Target: restriction endonuclease type IV Mrr domain-containing protein from Micrococcales (possibly a single domain of it).

Target sequence: MTAPTRTIVVEPARSRFPDDSIESGMLRALGAQLRQELTPASITVDEQTRFEVEGAARDGSVFVQLVGNTGEFKSAHRNRVTANLFKLAWVKQALFPEARLALCITPTVAKAFVPNGWTTVATRDLGVEVLLYDVDSQTLSTLHDGDTSASPGTTPAHRP

Starting minibinder: MSDDIERTEDEDGRITFTVPYRDLSPKLVELFRGYLLEEAGEDAAEKFDSFSDREKDLIMAISFFKESRDEEVDFEEVFEEARSQ

Computed backbone of the complex, before any changes:
């Protein structure tokens, strides 16, 4: 009995985000930081299952998803984070085991990542890098510097 | 090692890979089972246990793509879709 195989077709997709959207900014910042050209992609598995990823390197080495919600944090944002984490992990484990996985979020969405919370543990266990995108400065930072439990009452310093 | 993996690229930028089927990690399956237990209850989680590894793979994929679009997931329908494939 031979080992079964899958046929995976990865093709460029048109971005559905305007150039000035938060999500387009996230993708550009990720591409610069990862030194990869990241574009939306459509993935078809065995000519049957088709889905899209919001950013992919052409060689299948990087997959990213973007959660660009702003304003008040809502439970729907946590659900979106959860679904995207599993989507990325599934892509890596089932299709591209050598891929890097990244999830890019806003400060609003970062509230889904509480210390020892399910989302935080799952992110670590599934090997997904989580990057915080500052909409105003258009810069990325790593969420996992262990500072999500900052002391109550501490005001973030304003930069000059 | 990677001798069974083929990669071709056509003029339209389409890249085709042929890769071996891979079992999902026990950790990912365990996390999904926990999620299913919370969202749909013990009977659904036990039914999930009865599926083959390939069926579990498909159940998870269908569920994740629906959830990422904020669609309600009817796990009974997902189970039936996975079984029919």
């Amino acid at each position: 009995m031979t080992a079964p195989t899958r046929t995976i077709v990865v093709e460029p997709a048109r971005s559905r985000f305007p150039d000035d959207s938060i999500e387009s900014g996230m993708l550009r910042a990720l591409g610069a930081q990862l030194r990869q050209e990241l574009t939306p992609a459509s993935i078809t598995v065995d000519e049957q299952t088709r889905f899209e990823v919001e950013g992919a390197a052409r060689d299948g080495s990087v997959f990213v998803q973007l959660v660009g919600n702003t304003g008040e944090f809502k439970s729907a944002h946590r659900n979106r984070v959860t679904a995207n984490l599993f989507k990325l992990a599934w892509v890596k484990q089932a299709l591209f085991p050598e891929a890097r996985l990244a999830l890019c979020i806003t400060p609003t969405v970062a509230k889904a990542f509480v210390p020892n919370g399910w989302t935080t543990v799952a992110t670590r266990d599934l090997g997904v890098e989580v990057l915080l995108y500052d909409v105003d400065s258009q810069t990325l930072s790593t969420l996992h510097d262990g500072d999500t439990s900052a002391s109550p009452g501490t005001t973030p310093a304003h930069r000059p | 090692m990677s001798d069974d993996i083929e990669r071709t690229e056509d003029e339209d930028g389409r890249i085709t890979f042929t890769v071996p089927y891979r079992d999902l990690s026990p950790k990912l399956v365990e996390l999904f089972r926990g999620y299913l237990l919370e969202e749909a209850g013990e009977d659904a989680a036990e039914k999930f246990d009865s599926f083959s590894d390939r069926e579990k793979d498909l159940i998870m994929a269908i569920s994740f793509f629906k959830e990422s679009r904020d669609e309600e997931v009817d796990f009974e329908e997902v189970f039936e879709e996975a079984r029919s494939q």

All structures and binding changes described here were computed, not measured in the lab.

The F17Y+Y21W variant was predicted to be a stronger hit than the starting design. In the binder's second strand, Tyr17 kept the backbone hydrogen bond to target Ile8 and the packing against Val10 and Phe96, and now also rested against Ile8. Trp21, in the following loop, retained the old tyrosine's contacts with target Pro4 and Arg6. Larger aromatics may have covered this strand pairing better, though their contributions were not separated. The variant became the current lead.

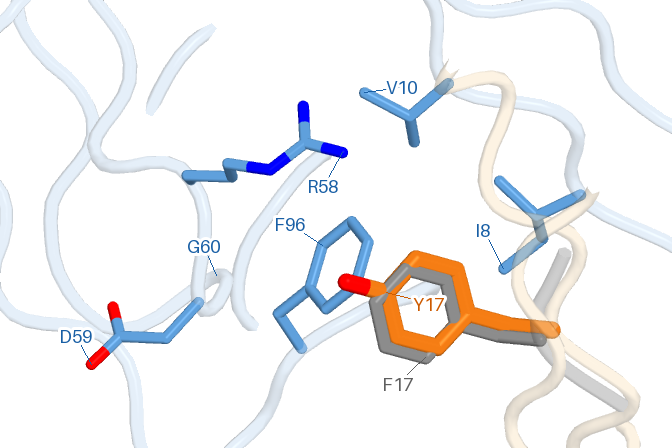
F17Y near target Ile8, Val10 and Phe96, with the old side chain gray, the new one orange and target residues blue. Here and below, any dashes link polar atoms that lie close in one sampled model; only those that persist from model to model count as bonds in the text.

For the binder carrying L28F+F32W, predicted association was favored over the current lead. Both positions lie in the binder's first helix. Leu28 had contacted target Phe86, Ala89, Gln93 and Leu126, and Phe28 added Trp90. Trp32 met target Phe86 as the phenylalanine had, while binder Leu24 lost target Ala94. The bulkier pair plausibly suited this largely hydrophobic patch, and both substitutions were carried forward.

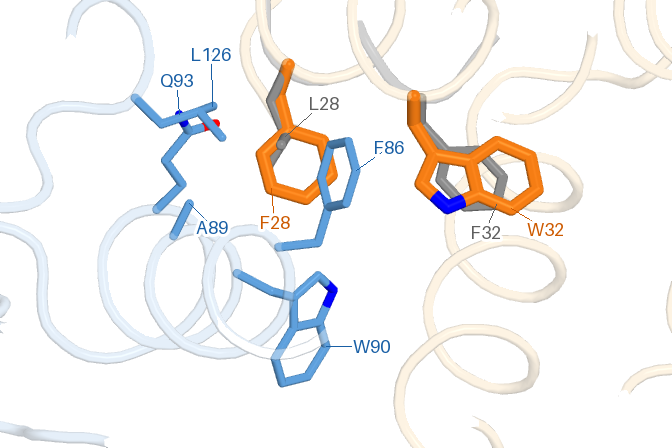
L28F+F32W with target Phe86, Ala89, Trp90, Gln93 and Leu126.

Carrying R7Y+F28L, the binder was severely impaired in predicted binding relative to the current lead. Leu28 gave up target Trp90 but kept its other partners. In the binder's first strand, Arg7 had only grazed target Arg58, and Tyr7 made no lasting contact. Binder Thr16 picked up target Val9. These modest shifts did not explain so large a drop, and the pair was discarded.

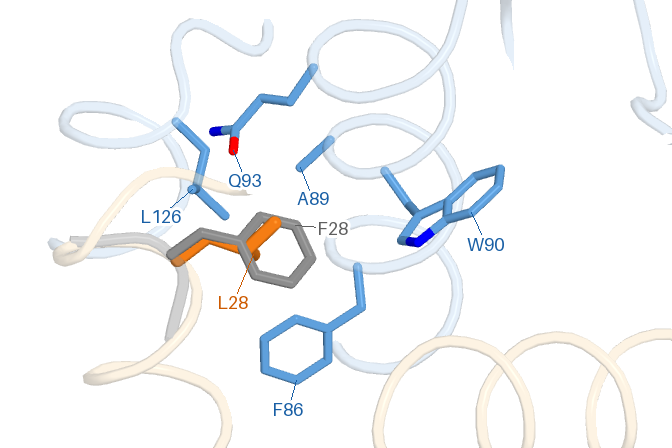
F28L with target Phe86, Ala89, Trp90 and Leu126.

With F28M+G34M, modelled binding came out weaker than for the current lead. Met28 reached the same target residues as the phenylalanine, including Trp90, and position 34 in the same helix stayed clear of the target as either glycine or methionine. The contacts offered no explanation, and neither substitution was kept.

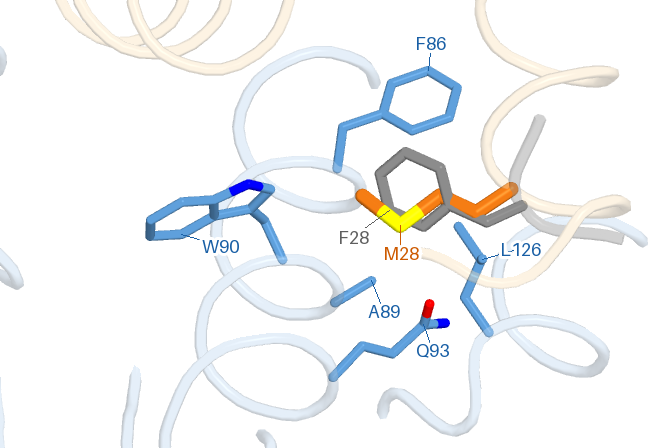
F28M with target Phe86, Trp90, Gln93 and Leu126.

The R7F+R22H variant was predicted to bind less strongly than the current lead. In a binder loop, His22 kept the arginine's contact with target Pro97 and added Ala94. Phe7 lost the marginal contact with target Arg58, and binder Phe65 came away from target Thr49. Both variants that put an aromatic in place of Arg7 had fared worse, hinting at a role for that arginine, although neither tested it alone. The lead was unchanged.

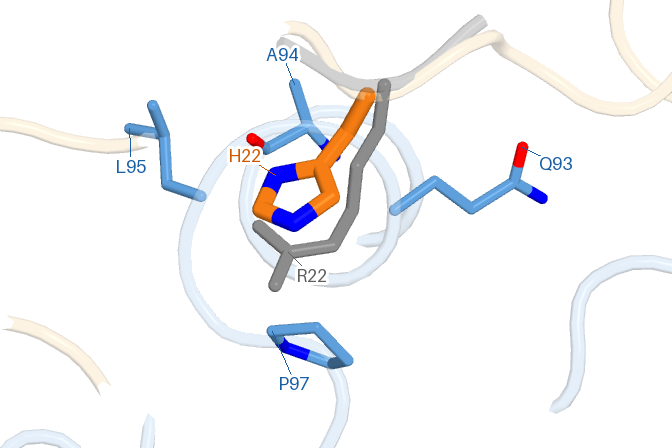
R22H beside target Gln93, Ala94, Leu95 and Pro97.

The binder with P20I+F28N was a far weaker predicted hit than the current lead and was dropped. It could not be placed reliably on the target, so its contacts were unknown. Pro20, in the binder's second strand, had only brushed target Pro4 and Thr5, whereas Phe28 had sat in the hydrophobic patch. A small polar amide probably suited that patch poorly, but losing the proline may also have mattered.

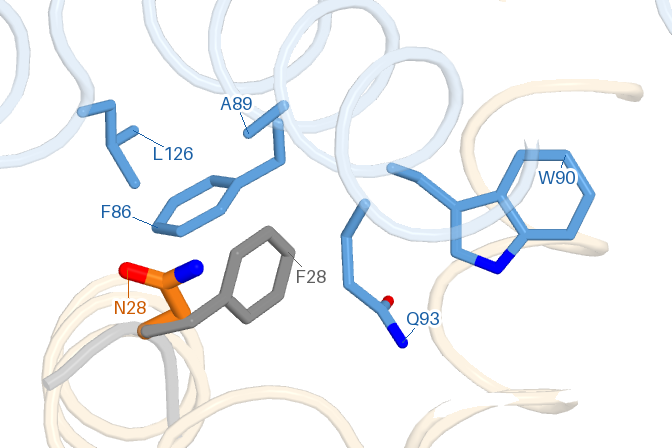
F28N with target Phe86, Ala89, Trp90 and Leu126.

For P20G+D70V, computed association was disfavored relative to the current lead. Gly20 stayed in faint contact with target Pro4 and Thr5. In the loop after the binder's third helix, Val70 could not replace Asp70's salt bridge to target Arg80. Binder Tyr35 gained target Trp118, and binder Phe65 lost target Trp90. The missing charge pair or a more flexible backbone at position 20 could have been responsible, and both substitutions were left behind.

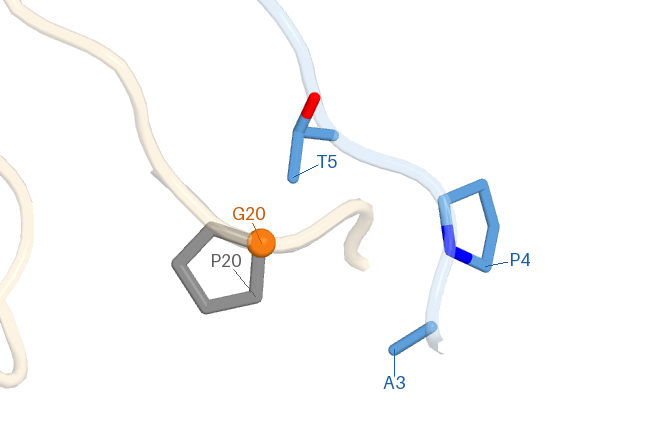
P20G next to target Ala3, Pro4 and Thr5.

Carrying F28H alone, the binder was greatly impaired in predicted binding and did not replace the current lead. His28 still met target Ala89, Gln93 and Leu126 but lost the aromatics Phe86 and Trp90. Binder Ser25 lost its hydrogen bonds to target Gln93, and binder Tyr17 its packing against target Ile8. New contacts from binder Asp23 to target Gln93 and binder Glu67 to target Ala83 did not compensate. A ring was evidently not enough, probably because histidine is too polar for this site.

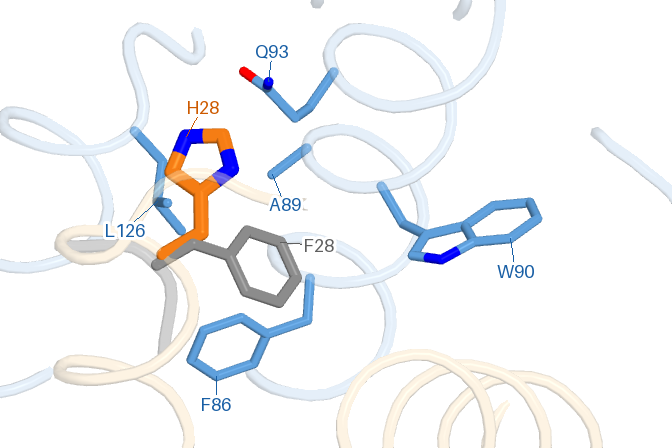
F28H with target Phe86, Ala89, Trp90, Gln93 and Leu126.

With W32L+E67Y, predicted binding came out weaker than for the current lead. Leu32 still touched target Phe86, and Tyr67 in the binder's third helix settled against target Ala83, which the glutamate had scarcely reached. Leucine may have covered Phe86 less fully than tryptophan, but the contacts did not single out a cause. The pair was not adopted.

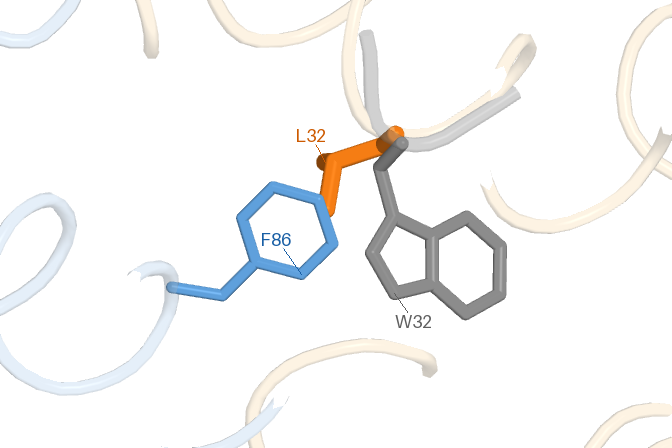
W32L beside target Phe86.

The I15T+F28H variant was modelled to bind far less strongly than the current lead and was set aside. His28 retained only target Leu126. Thr15, in the binder's second strand, kept the backbone hydrogen bond to target Val10 but lost the isoleucine's packing against Arg58. The salt bridge from binder Glu9 to target Arg58 also disappeared, as did binder Leu24's contact with target Trp90, despite some gains elsewhere. F28H had caused a large drop by itself, so the cost of I15T remained unclear.

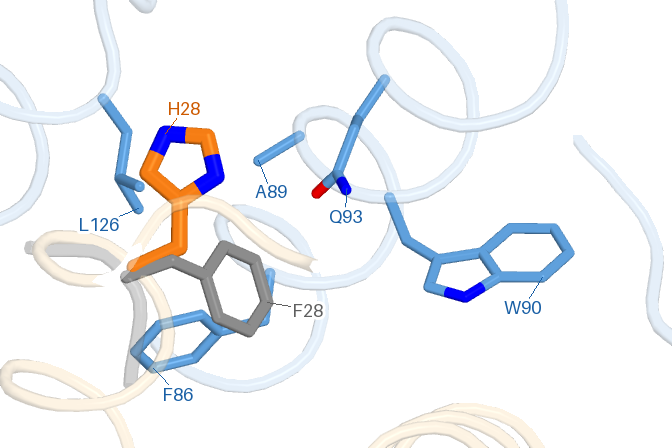
F28H with target Phe86, Trp90 and Leu126.

The binder with F64I was a stronger predicted hit than the current lead. In the binder's third helix, Ile64 met target Phe86, Lys87 and Trp90, just as the phenylalanine had. This single substitution accounted for the gain, although the contacts did not show why. A compact aliphatic side chain may have fitted more easily beside the target's rings. The variant took over as the lead.

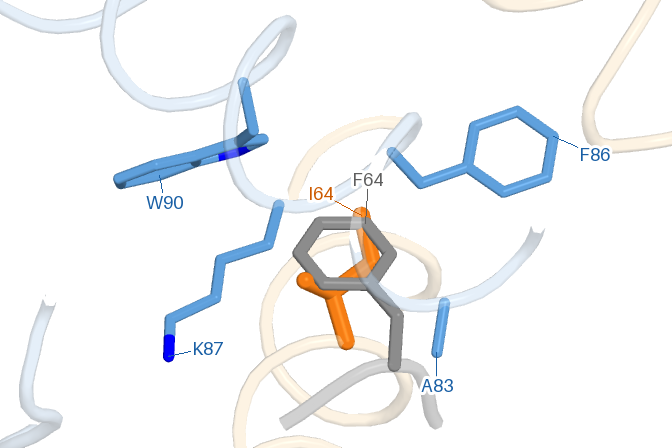
F64I with target Ala83, Phe86, Lys87 and Trp90.

For the binder carrying Y35Q+R69E, predicted association was favored over the current lead. Gln35, in the first helix, kept the tyrosine's contacts with target Thr82 and Phe86 and added Trp118. In the third helix, Arg69 had only skimmed target Arg50, whereas Glu69 formed a salt bridge with target Lys87 and a hydrogen bond to the backbone of Glu52. Binder Leu24, Arg54 and Asp57 also gained contacts with target Ala94, Pro4 and Arg6, respectively, the last a salt bridge. The charge reversal plausibly suited the basic surroundings, though it was not tested alone. Both substitutions were carried forward.

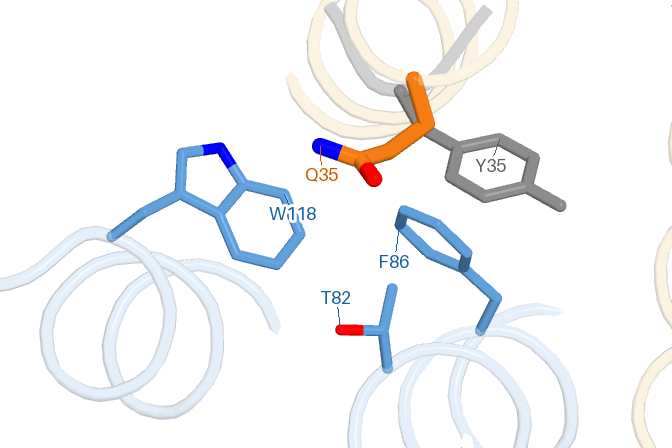
Y35Q with target Thr82, Phe86 and Trp118.

Carrying F28L alone, the binder was essentially unchanged in predicted binding from the current lead, which was retained. Leu28 again lost target Trp90, while binder Ile64 contacted that residue and binder Leu31 picked up target Phe86. Neighboring side chains may thus have made up for the ring. This cast suspicion on R7Y for the earlier large drop with R7Y+F28L, although the lead had changed in between.

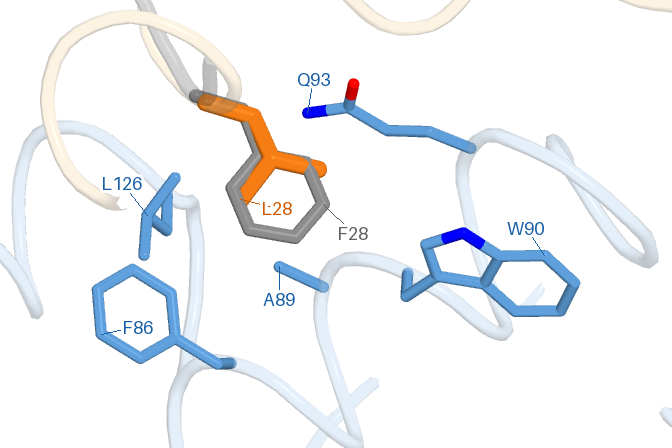
F28L with target Phe86, Ala89, Trp90, Gln93 and Leu126.

With L24A+D57S, computed binding came out weaker than for the current lead. Leu24, in the loop before the binder's first helix, had covered target Trp90, Gln93 and Ala94, but alanine only grazed Gln93. In the third helix, Ser57 lost both the aspartate's salt bridge to target Arg6 and its contact with Trp90. Binder Val19 gained target Arg6, and binder Phe65 lost target Lys87. Either shortened side chain could explain the decline, and neither was kept.

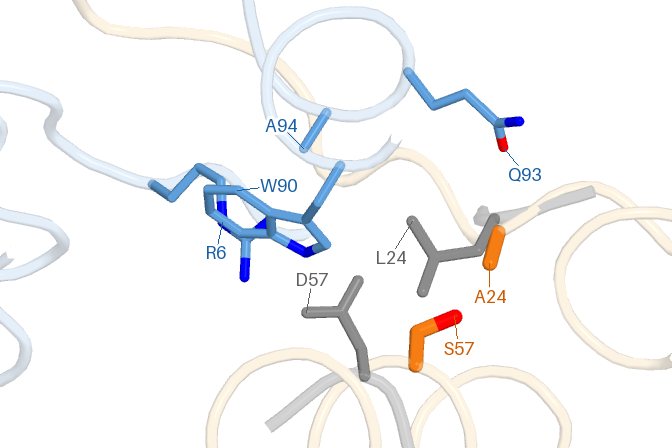
L24A+D57S with target Arg6, Trp90, Gln93 and Ala94.

The D12G+V19Q variant was predicted to bind about as strongly as the current lead and was not carried forward. Loop position 12 stayed at the fringe, near target Pro12. Gln19 preserved the valine's backbone hydrogen bond to target Arg6 and packing against Ile8, and added a hydrogen bond to the backbone of Leu95. Binder Asp57 gained a backbone hydrogen bond to target Trp90, while binder Thr18 lost target Thr5. The extra polar contacts brought no net benefit, perhaps because they only replaced bonds to water.

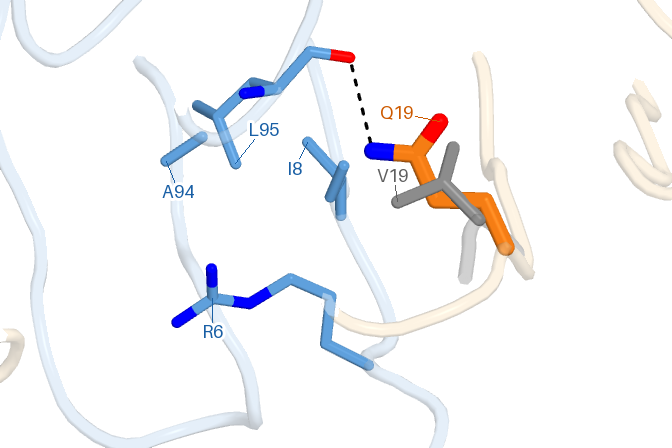
V19Q with target Arg6, Ile8, Ala94 and Leu95.

The binder with R22T+F65E was a comparable predicted hit to the current lead, which stayed in place. Thr22 lost the arginine's contact with target Pro97. In the third helix, Phe65 had lain against target Thr49, Phe51, Lys87 and Trp90. Glu65 kept Phe51, formed a salt bridge with Lys87 and hydrogen-bonded to the Glu52 backbone. However, binder Glu69 lost its own bond to that backbone and binder Ser68 lost its packing against Lys87, so the glutamate seemed largely to redistribute existing interactions.

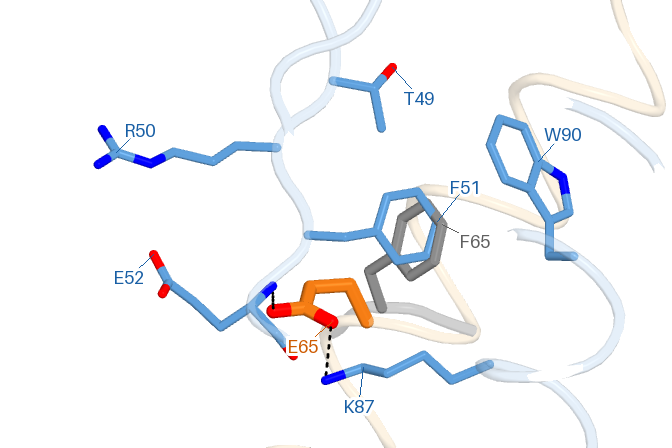
F65E with target Thr49, Phe51, Glu52, Lys87 and Trp90.

The best design overall carried F17Y+Y21W+L28F+F32W+Y35Q+F64I+R69E. It was predicted to bind far better than the starting design, with a confidently modelled interface.

Final minibinder: MSDDIERTEDEDGRITYTVPWRDLSPKFVELWRGQLLEEAGEDAAEKFDSFSDREKDLIMAISIFKESEDEEVDFEEVFEEARSQ

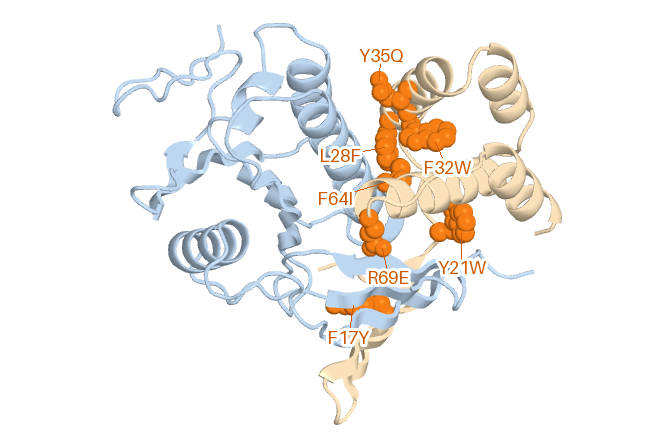
The final complex, with the target pale blue, the binder pale orange and side chains differing from the start shown as orange spheres.

The predictions favored a binder that paired its backbone with target Pro4, Arg6, Ile8 and Val10 through positions 21, 19, 17 and 15, with large aromatics at 17 and 21. They also favored hydrophobic cover for the target surface around Phe86, Trp90 and Leu126: phenylalanine or leucine at binder position 28, supported by Leu24, Leu31 and Trp32, and isoleucine rather than phenylalanine at 64. Binder Gln35 bordered this patch at target Trp118, and binder Ser25 hydrogen-bonded to target Gln93. Around these sites, the preferred design matched basic target residues with acids: binder Glu9 with Arg58, Asp57 with Arg6, Glu69 with Lys87 and Asp70 with Arg80.

The clearest thing to avoid, on these predictions, was histidine at binder position 28, and probably polar side chains there in general. Aromatics at 7, smaller residues at 24 or 32, replacement of Pro20 and removal of the acids at 57 or 70 were also disfavored, though only ever in combination with another substitution.